Scientist: The target is the bacterial RNA-binding protein KhpA: MEAIARTILEALVTAPDALRIECQEEDENRFKVSIQVDPVDVGKVIGKQGRTINAIRVVMKAAASKRQQQVNVELLT

The starting binder is an antibody Fv: VH: EVQLVQSGPELKKPGASVKVSCKASGYTFTDHPMNWVRQAPGQGLEWMGWILPGSGHTTYADDFKGRFVFSLDTSVSTAYLQISSLKAEDTAVYYCERYDDNPNWGQGTLVTVSS VL: DIQVTQSPSSLSASVGDRVTITCITSTDDDVEFNWYQQKPGKVPKLLISGGDTLQPGVPSRFSGSGSGTDFTLTISSLQPEDVATYYCLQDNGRPLTFGQGTKVEIK

Predicted structure:
Amino acid sequence: MEAIARTILEALVTAPDALRIECQEEDENRFKVSIQVDPVDVGKVIGKQGRTINAIRVVMKAAASKRQQQVNVELLT
Amino acid sequence: EVQLVQSGPELKKPGASVKVSCKASGYTFTDHPMNWVRQAPGQGLEWMGWILPGSGHTTYADDFKGRFVFSLDTSVSTAYLQISSLKAEDTAVYYCERYDDNPNWGQGTLVTVSS
Amino acid sequence: DIQVTQSPSSLSASVGDRVTITCITSTDDDVEFNWYQQKPGKVPKLLISGGDTLQPGVPSRFSGSGSGTDFTLTISSLQPEDVATYYCLQDNGRPLTFGQGTKVEIK
């Protein structure tokens, strides 16, 4: 799960050294992916009207569903 | 159904403080930034800034750096706007707005600052 | 912060007239405009997102266009229910900026 988010976010952010991605199991087959970025990149990750972070969520939920898992994606920064 | 319900109108004297609340429901509170927007009587809309509910990270527009503080309580899905050292020019309607491609607005909170 | 200049500040037109409202931004760096309608005593209503995408339930007489620094809202045939103040919102993801508004009235 982290690999997908990392691939997208590394291509998107201007400060990849500040990028942190953590995956935590909250229940059986239910995960939370937490994303931190440099403050300069927060707007770029969210995207206009939230469209970019929502697209990331859609892709990651689709990938998790293939493995019969659920994922929530949270932007911490 | 997404709803943003704001606290009621406030009447304050210059120099006082006020805290406006915005209670969110019908969506995952931490998924969306919360905007704050000001509208003085007879005037246009002003974007004040936003807060990220997950981290509490804030961004303020230049004119709102200082006396204006955004905060939140994720346990009750509520965002707050606090204004300190109130001035007459702070008299306005204050809106919260969920930042999304299908946005939702609170009903607005009138804050009146008068001697 | 990014500056937005909206013009005109007010206009008066007849029912059926074509009405044009313009917003110009101080930057062309990844700028998107949204258009809002606000009637007296009401919360703002999103009409157009992304410069040209009409929101559900918004009449087709509303359209958005533009690129770079110049963006336009057009009402092809003004109706009595279109009396309102219109705002553009500049969104480049790094802050947001409203135009100062255009009050539209019927002659």
């Amino acid at each position: 799960m982290e690999a997908i988010a990392r691939t997208i976010l590394e291509a998107l952010v201007t400060a990849p050294d500040a990028l942190r991605i953590e995956c935590q199991e909250e229940d059986e087959n239910r995960f939370k992916v937490s994303i931190q970025v440099d403050p300069v990149d927060v707007g770029k990750v969210i995207g206009k009207q939230g469209r970019t972070i929502n697209a990331i969520r859609v892709v990651m939920k689709a990938a998790a569903s293939k493995r019969q898992q659920q994922v929530n994606v949270e932007l911490l920064t | 159904e997404v709803q943003l319900v704001q606290s009621g109108p406030e009447l304050k004297k210059p120099g006082a403080s006020v805290k406006v609340s915005c209670k969110a429901s019908g969506y995952t509170f931490t998924d969306h930034p919360m905007n704050w927007v000001r509208q003085a009587p007879g005037q246009g809309l002003e974007w004040m800034g936003w807060i990220l509910p997950g981290s509490g990270h804030t961004t303020y527009a230049d004119d709102f750096k200082g006396r204006f503080v955004f905060s939140l309580d994720t346990s009750v899905s509520t965002a707050y706007l606090q204004i300190s050292s109130l001035k007459a020019e702070d008299t306005a309607v204050y809106y919260c707005e969920r930042y999304d491609d299908n946005p939702n607005w609170g009903q607005g909170t009138l804050v009146t600052v008068s001697s | 912060d990014i500056q937005v200049t909206q013009s005109p500040s007010s206009l008066s037109a007849s029912v059926g007239d074509r009405v044009t409202i313009t917003c110009i931004t101080s930057t062309d760096d990844d700028v998107e405009f949204n258009w809002y309608q606000q009637k007296p005593g009401k919360v703002p209503k999103l009409l157009i997102s992304g410069g040209d995408t009409l929101q559900p339930g918004v009449p087709s007489r509303f359209s958005g266009s533009g690129s770079g620094t110049d963006f336009t809202l057009t009402i092809s045939s003004l109706q009595p229910e279109d009396v309102a103040t219109y705002y553009c919102l500049q969104d480049n993801g790094r802050p947001l900026t409203f135009g100062q508004g255009t009050k539209v009235e019927i002659k």

Which site are we looking at?

Colleague: It includes the Gly47 to Gly50 loop, flanking helices carrying Gly43, Ile46, Arg51, Asn54 and Arg57, and the strand and tail from Val73 to Thr77. Target residues have no prefix, while H: and L: mark the antibody's heavy and light chains, each numbered sequentially. All structures and binding effects here are predictions rather than measurements.

Scientist: What does H:aspartate 100 to histidine do, in CDR-H3?

Colleague: The starting antibody has no reliable placement, so the aspartate's contacts are unknown. The mutant is predicted to bind more tightly and becomes the working design. Histidine only grazes Gln49 and Asn54, which hardly explains the gain.

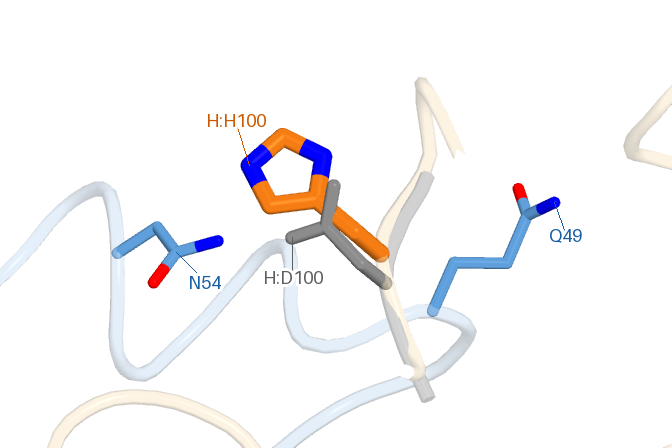
H:aspartate 100 to histidine beside Gln49 and Asn54, with the old side chain gray, the new one orange and target residues blue. Dashes in these pictures mark polar contacts in a single prediction; the text follows the consensus of the predictions, so the two can differ.

Scientist: And L:asparagine 92 to aspartate, in CDR-L3?

Colleague: The asparagine brushes Lys48. The substitution is computed to be unfavorable and is dropped. Aspartate still only brushes the lysine, so its charge may go poorly compensated. Elsewhere, two hydrogen bonds to the target backbone appear, but H:Leu52 loses its packing against Ile46.

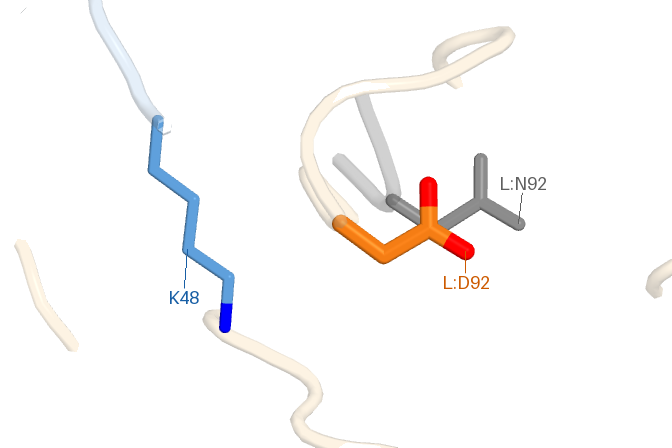
L:asparagine 92 to aspartate beside Lys48.

Scientist: What about L:asparagine 34 to phenylalanine with L:aspartate 91 to glutamine?

Colleague: L:Asn34 lightly touches Gln49, and L:Asp91 rests against Lys48. This mutant is predicted to bind far more weakly, so neither substitution stays. It cannot be placed reliably. Added bulk or lost negative charge could be responsible.

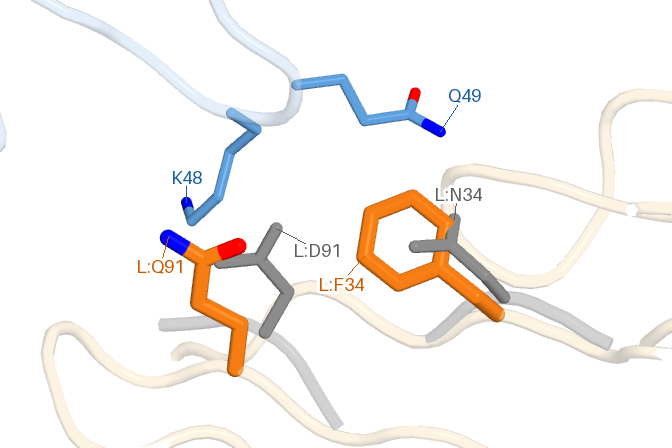
L:asparagine 34 to phenylalanine and L:aspartate 91 to glutamine, overlaid on the earlier pose with Lys48 and Gln49.

Scientist: How about L:glycine 93 to serine with L:proline 95 to phenylalanine?

Colleague: In CDR-L3, the glycine skims Gly43 and Lys48, while the proline has no lasting target contact. The modelled interface improves, and both join the working design. Serine hydrogen-bonds to the Gly43 backbone and packs against Gly43, Gly47 and Lys48, although L:Asp91 loses its Lys48 packing. Glycines leave the target backbone accessible, which plausibly suits a small hydroxyl side chain. Phenylalanine finds no steady partner, but could contribute indirectly.

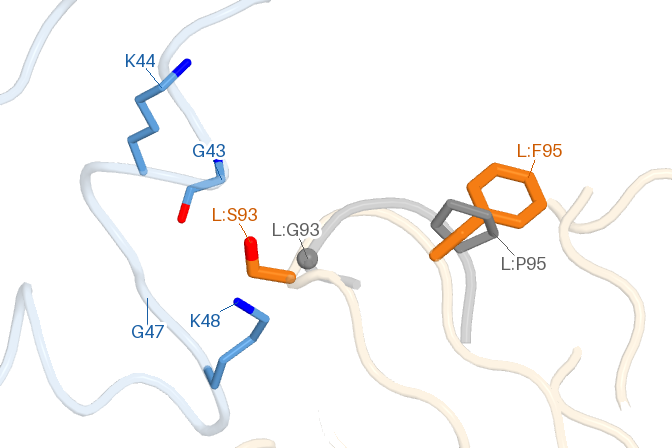
L:glycine 93 to serine and L:proline 95 to phenylalanine, with Gly43, Lys44, Gly47 and Lys48.

Scientist: What happens with H:leucine 52 to tryptophan, in CDR-H2?

Colleague: The leucine makes glancing contact with Val42 and Ile46. The modelled interface deteriorates sharply, so leucine stays. Tryptophan packs against Ile46, but H:Tyr99 stops doing so, and L:Ser93 loses its hydrogen bond and Gly47 packing. The large ring probably shifts the whole fit.

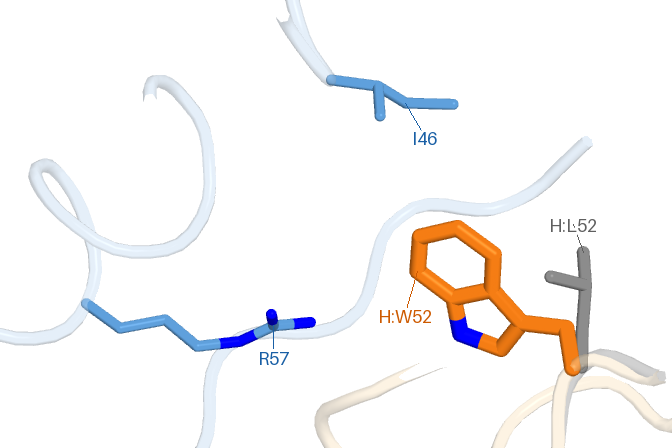
H:leucine 52 to tryptophan near Ile46 and Arg57, with the old binder overlaid on the new pose.

Scientist: And H:threonine 30 to asparagine with L:serine 93 to glycine?

Colleague: The threonine, in CDR-H1, just reaches Arg57, and the serine holds Gly43, Gly47 and Lys48. The pair is predicted to be strongly deleterious and is discarded. Asparagine hydrogen-bonds to Glu74 and H:Leu52 meets Leu75, but glycine keeps only faint contacts. That supports a role for serine, without isolating it.

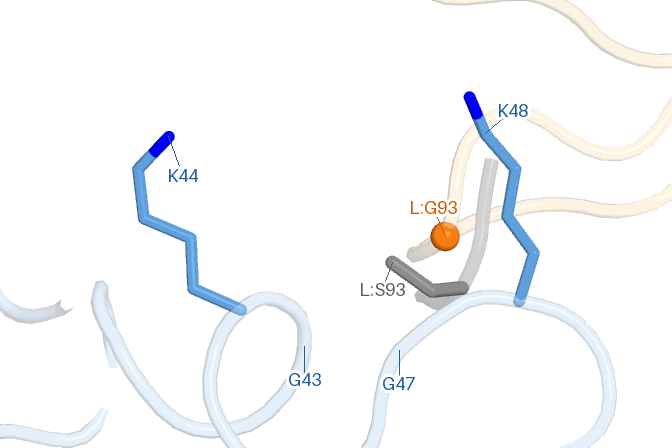
L:serine 93 to glycine beside Gly43, Lys44, Gly47 and Lys48.

Scientist: What of L:valine 31 to isoleucine, in CDR-L1?

Colleague: The valine has no consistent contact with the target. The substitution is predicted to be neutral and is not adopted. Isoleucine grazes Lys48, apparently too lightly to matter.

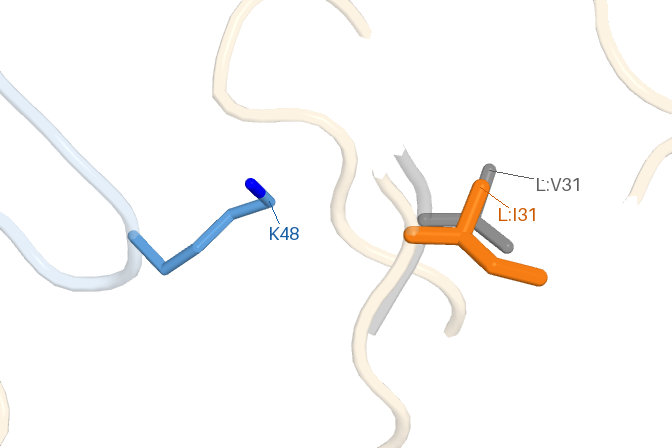
L:valine 31 to isoleucine beside Lys48.

Scientist: How does H:glycine 54 to isoleucine fare with H:tyrosine 99 to threonine?

Colleague: The glycine brushes Glu74, Leu75 and Leu76. The tyrosine lies against Ile46, Gln49 and Gly50 and hydrogen-bonds to the Gln49 backbone. The combination is computed to be highly unfavorable, leaving the working design unchanged. No dependable pose emerges. Threonine probably cannot span the surface the ring covers, though isoleucine might also crowd the target strand.

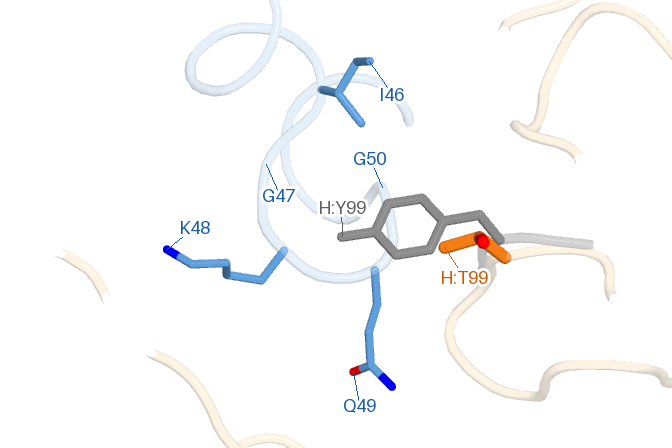
H:tyrosine 99 to threonine, overlaid on the earlier pose with Ile46 through Gly50.

Scientist: And L:glutamate 32 to glutamine?

Colleague: This CDR-L1 glutamate packs against Lys48 and forms a salt bridge with Arg51. The mutant is predicted to bind more weakly, so glutamate remains. Glutamine keeps the packing and hydrogen-bonds to Gln49 and Arg51. Since the two side chains are similar in shape, the charge seems to be what counts.

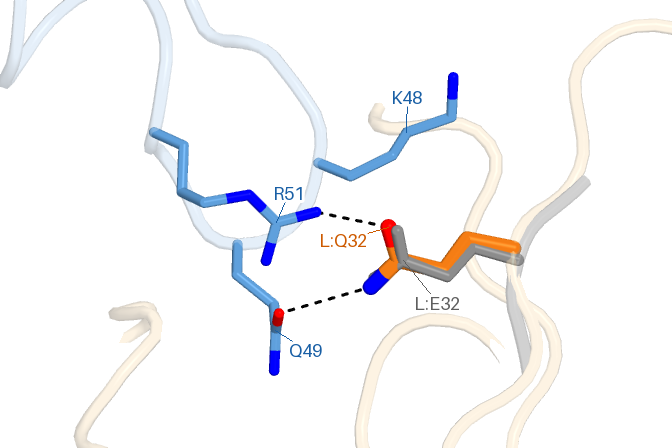
L:glutamate 32 to glutamine among Lys48, Gln49 and Arg51.

Scientist: What about H:aspartate 31 to threonine with H:serine 55 to histidine?

Colleague: The aspartate engages Arg57 through packing, a salt bridge and a hydrogen bond from its own backbone. The serine rests on Leu76. The modelled interface deteriorates greatly, and both substitutions are dropped. Of those contacts only the salt bridge goes, while H:His32 gains a hydrogen bond to Asn54. Lost charge pairing is a plausible cause, but so is histidine's bulk.

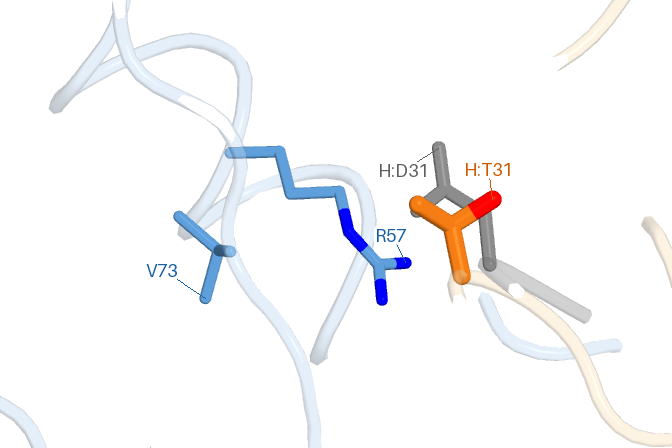
H:aspartate 31 to threonine with Arg57 and Val73.

Scientist: What does H:glycine 54 to alanine do?

Colleague: That is the CDR-H2 glycine skimming Glu74, Leu75 and Leu76. Alanine is predicted to be beneficial and enters the working design. It packs against Glu74, suggesting that a methyl group fills a small gap. It may also stiffen the loop.

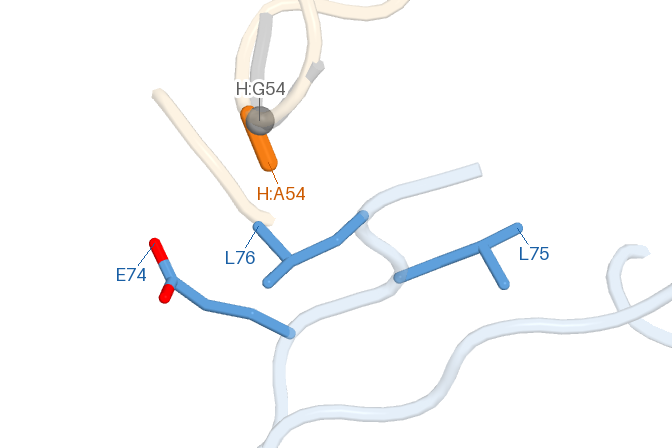
H:glycine 54 to alanine beside Glu74, Leu75 and Leu76.

Scientist: And H:histidine 57 to tyrosine, in the same loop?

Colleague: The histidine just reaches Thr77. Predicted binding is essentially unchanged, so histidine stays. Tyrosine brushes Pro39, Leu76 and Thr77. Other heavy-chain residues gain packing against Val42, Ile46 and Leu75, so extra contacts need not mean a better design.

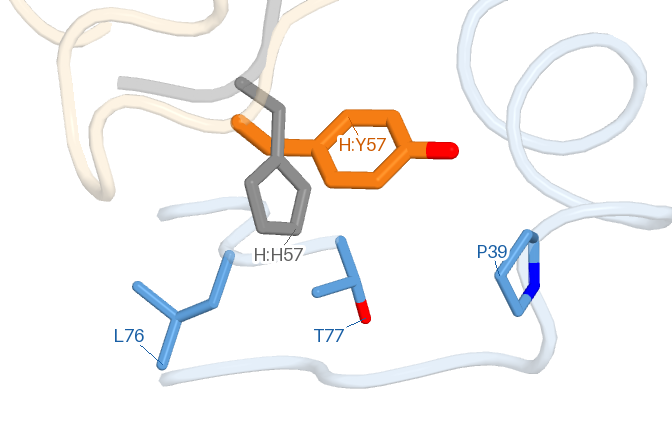
H:histidine 57 to tyrosine near Pro39, Leu76 and Thr77.

Scientist: How does L:valine 31 to isoleucine behave with H:Ala54 present?

Colleague: The valine still lacks a steady target partner. The substitution is again computed to be neutral and is left out. As before, isoleucine only skims Lys48.

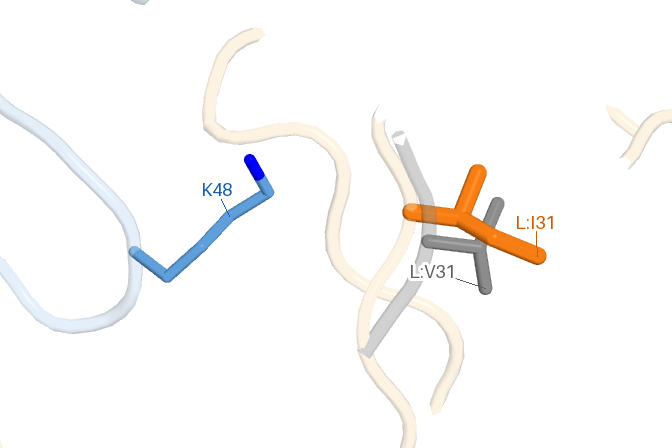
L:valine 31 to isoleucine near Lys48.

Scientist: What about H:serine 55 to tryptophan?

Colleague: The serine sits against Leu76. The mutant is predicted to bind much more weakly and is set aside. Tryptophan merely grazes Glu74 and Leu75, while L:Ser93 loses its Gly43 hydrogen bond and Lys48 packing. Bulk here seems to displace the antibody enough to disturb its other chain.

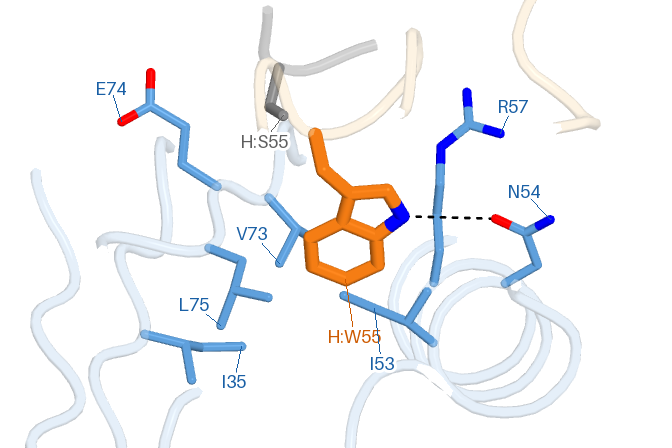
H:serine 55 to tryptophan with target residues including Arg57, Glu74 and Leu75, the old binder overlaid on the new pose.

Scientist: And L:asparagine 92 to glycine?

Colleague: The asparagine still touches Lys48 lightly. The modelled interface is about as good as before, and asparagine is kept. Glycine makes the same faint contact, while H:Trp50 gains packing against Val42, and H:Leu52 against Leu75 and Thr77. The amide appears dispensable, so aspartate's earlier penalty probably comes from adding charge.

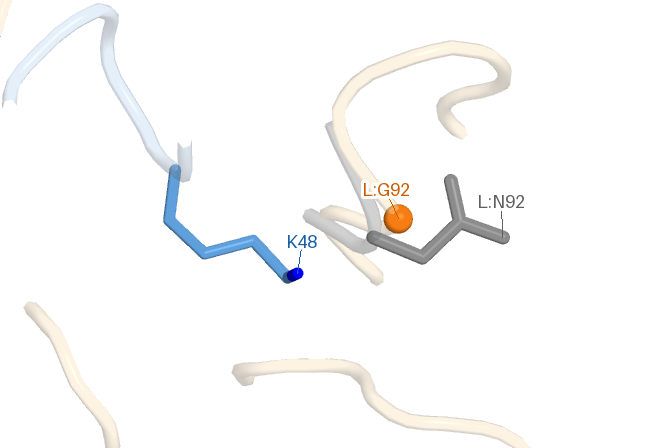
L:asparagine 92 to glycine beside Lys48.

Scientist: Which design is best overall?

Colleague: The working design carrying H:Ala54, H:His100, L:Ser93 and L:Phe95. It is predicted to bind far more tightly than the start, with a confidently modelled interface.

Its sequence is: VH: EVQLVQSGPELKKPGASVKVSCKASGYTFTDHPMNWVRQAPGQGLEWMGWILPASGHTTYADDFKGRFVFSLDTSVSTAYLQISSLKAEDTAVYYCERYHDNPNWGQGTLVTVSS VL: DIQVTQSPSSLSASVGDRVTITCITSTDDDVEFNWYQQKPGKVPKLLISGGDTLQPGVPSRFSGSGSGTDFTLTISSLQPEDVATYYCLQDNSRFLTFGQGTKVEIK

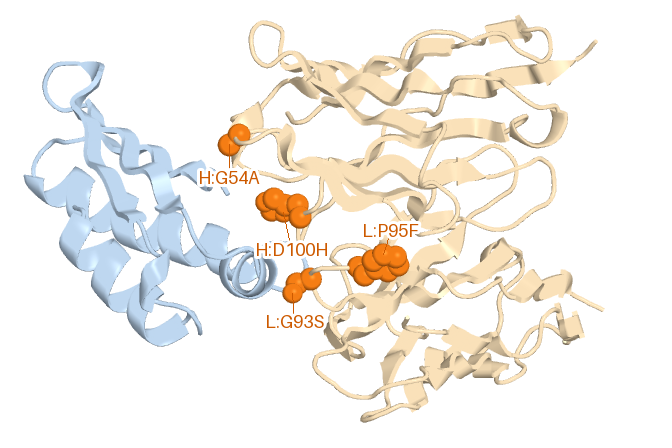
The final complex, with the target pale blue, the binder pale orange and side chains that differ from the start as orange spheres.

Scientist: So what does this target want from a binder?

Colleague: The predictions favor a close fit around the Gly47 to Gly50 loop, with hydrogen bonds to the target backbone. Aromatic H:Tyr99, H:Asp101 and L:Asp91 bond to Gln49, and small, polar L:Ser93 to Gly43. Hydrophobic H:Trp50 and H:Leu52 cover Ile46, while compact H:Ala54 and H:Ser55 fit against Glu74 and Leu76.

They also favor acidic side chains that pair directly with basic ones: L:Asp30 with Lys48, H:Asp31 with Arg57 and L:Glu32 with Arg51, though only the last is tested alone. They disfavor aspartate in place of H:His100 or L:Asn92, and tryptophan in place of H:Leu52 or H:Ser55, where added bulk appears to cost contacts across the interface.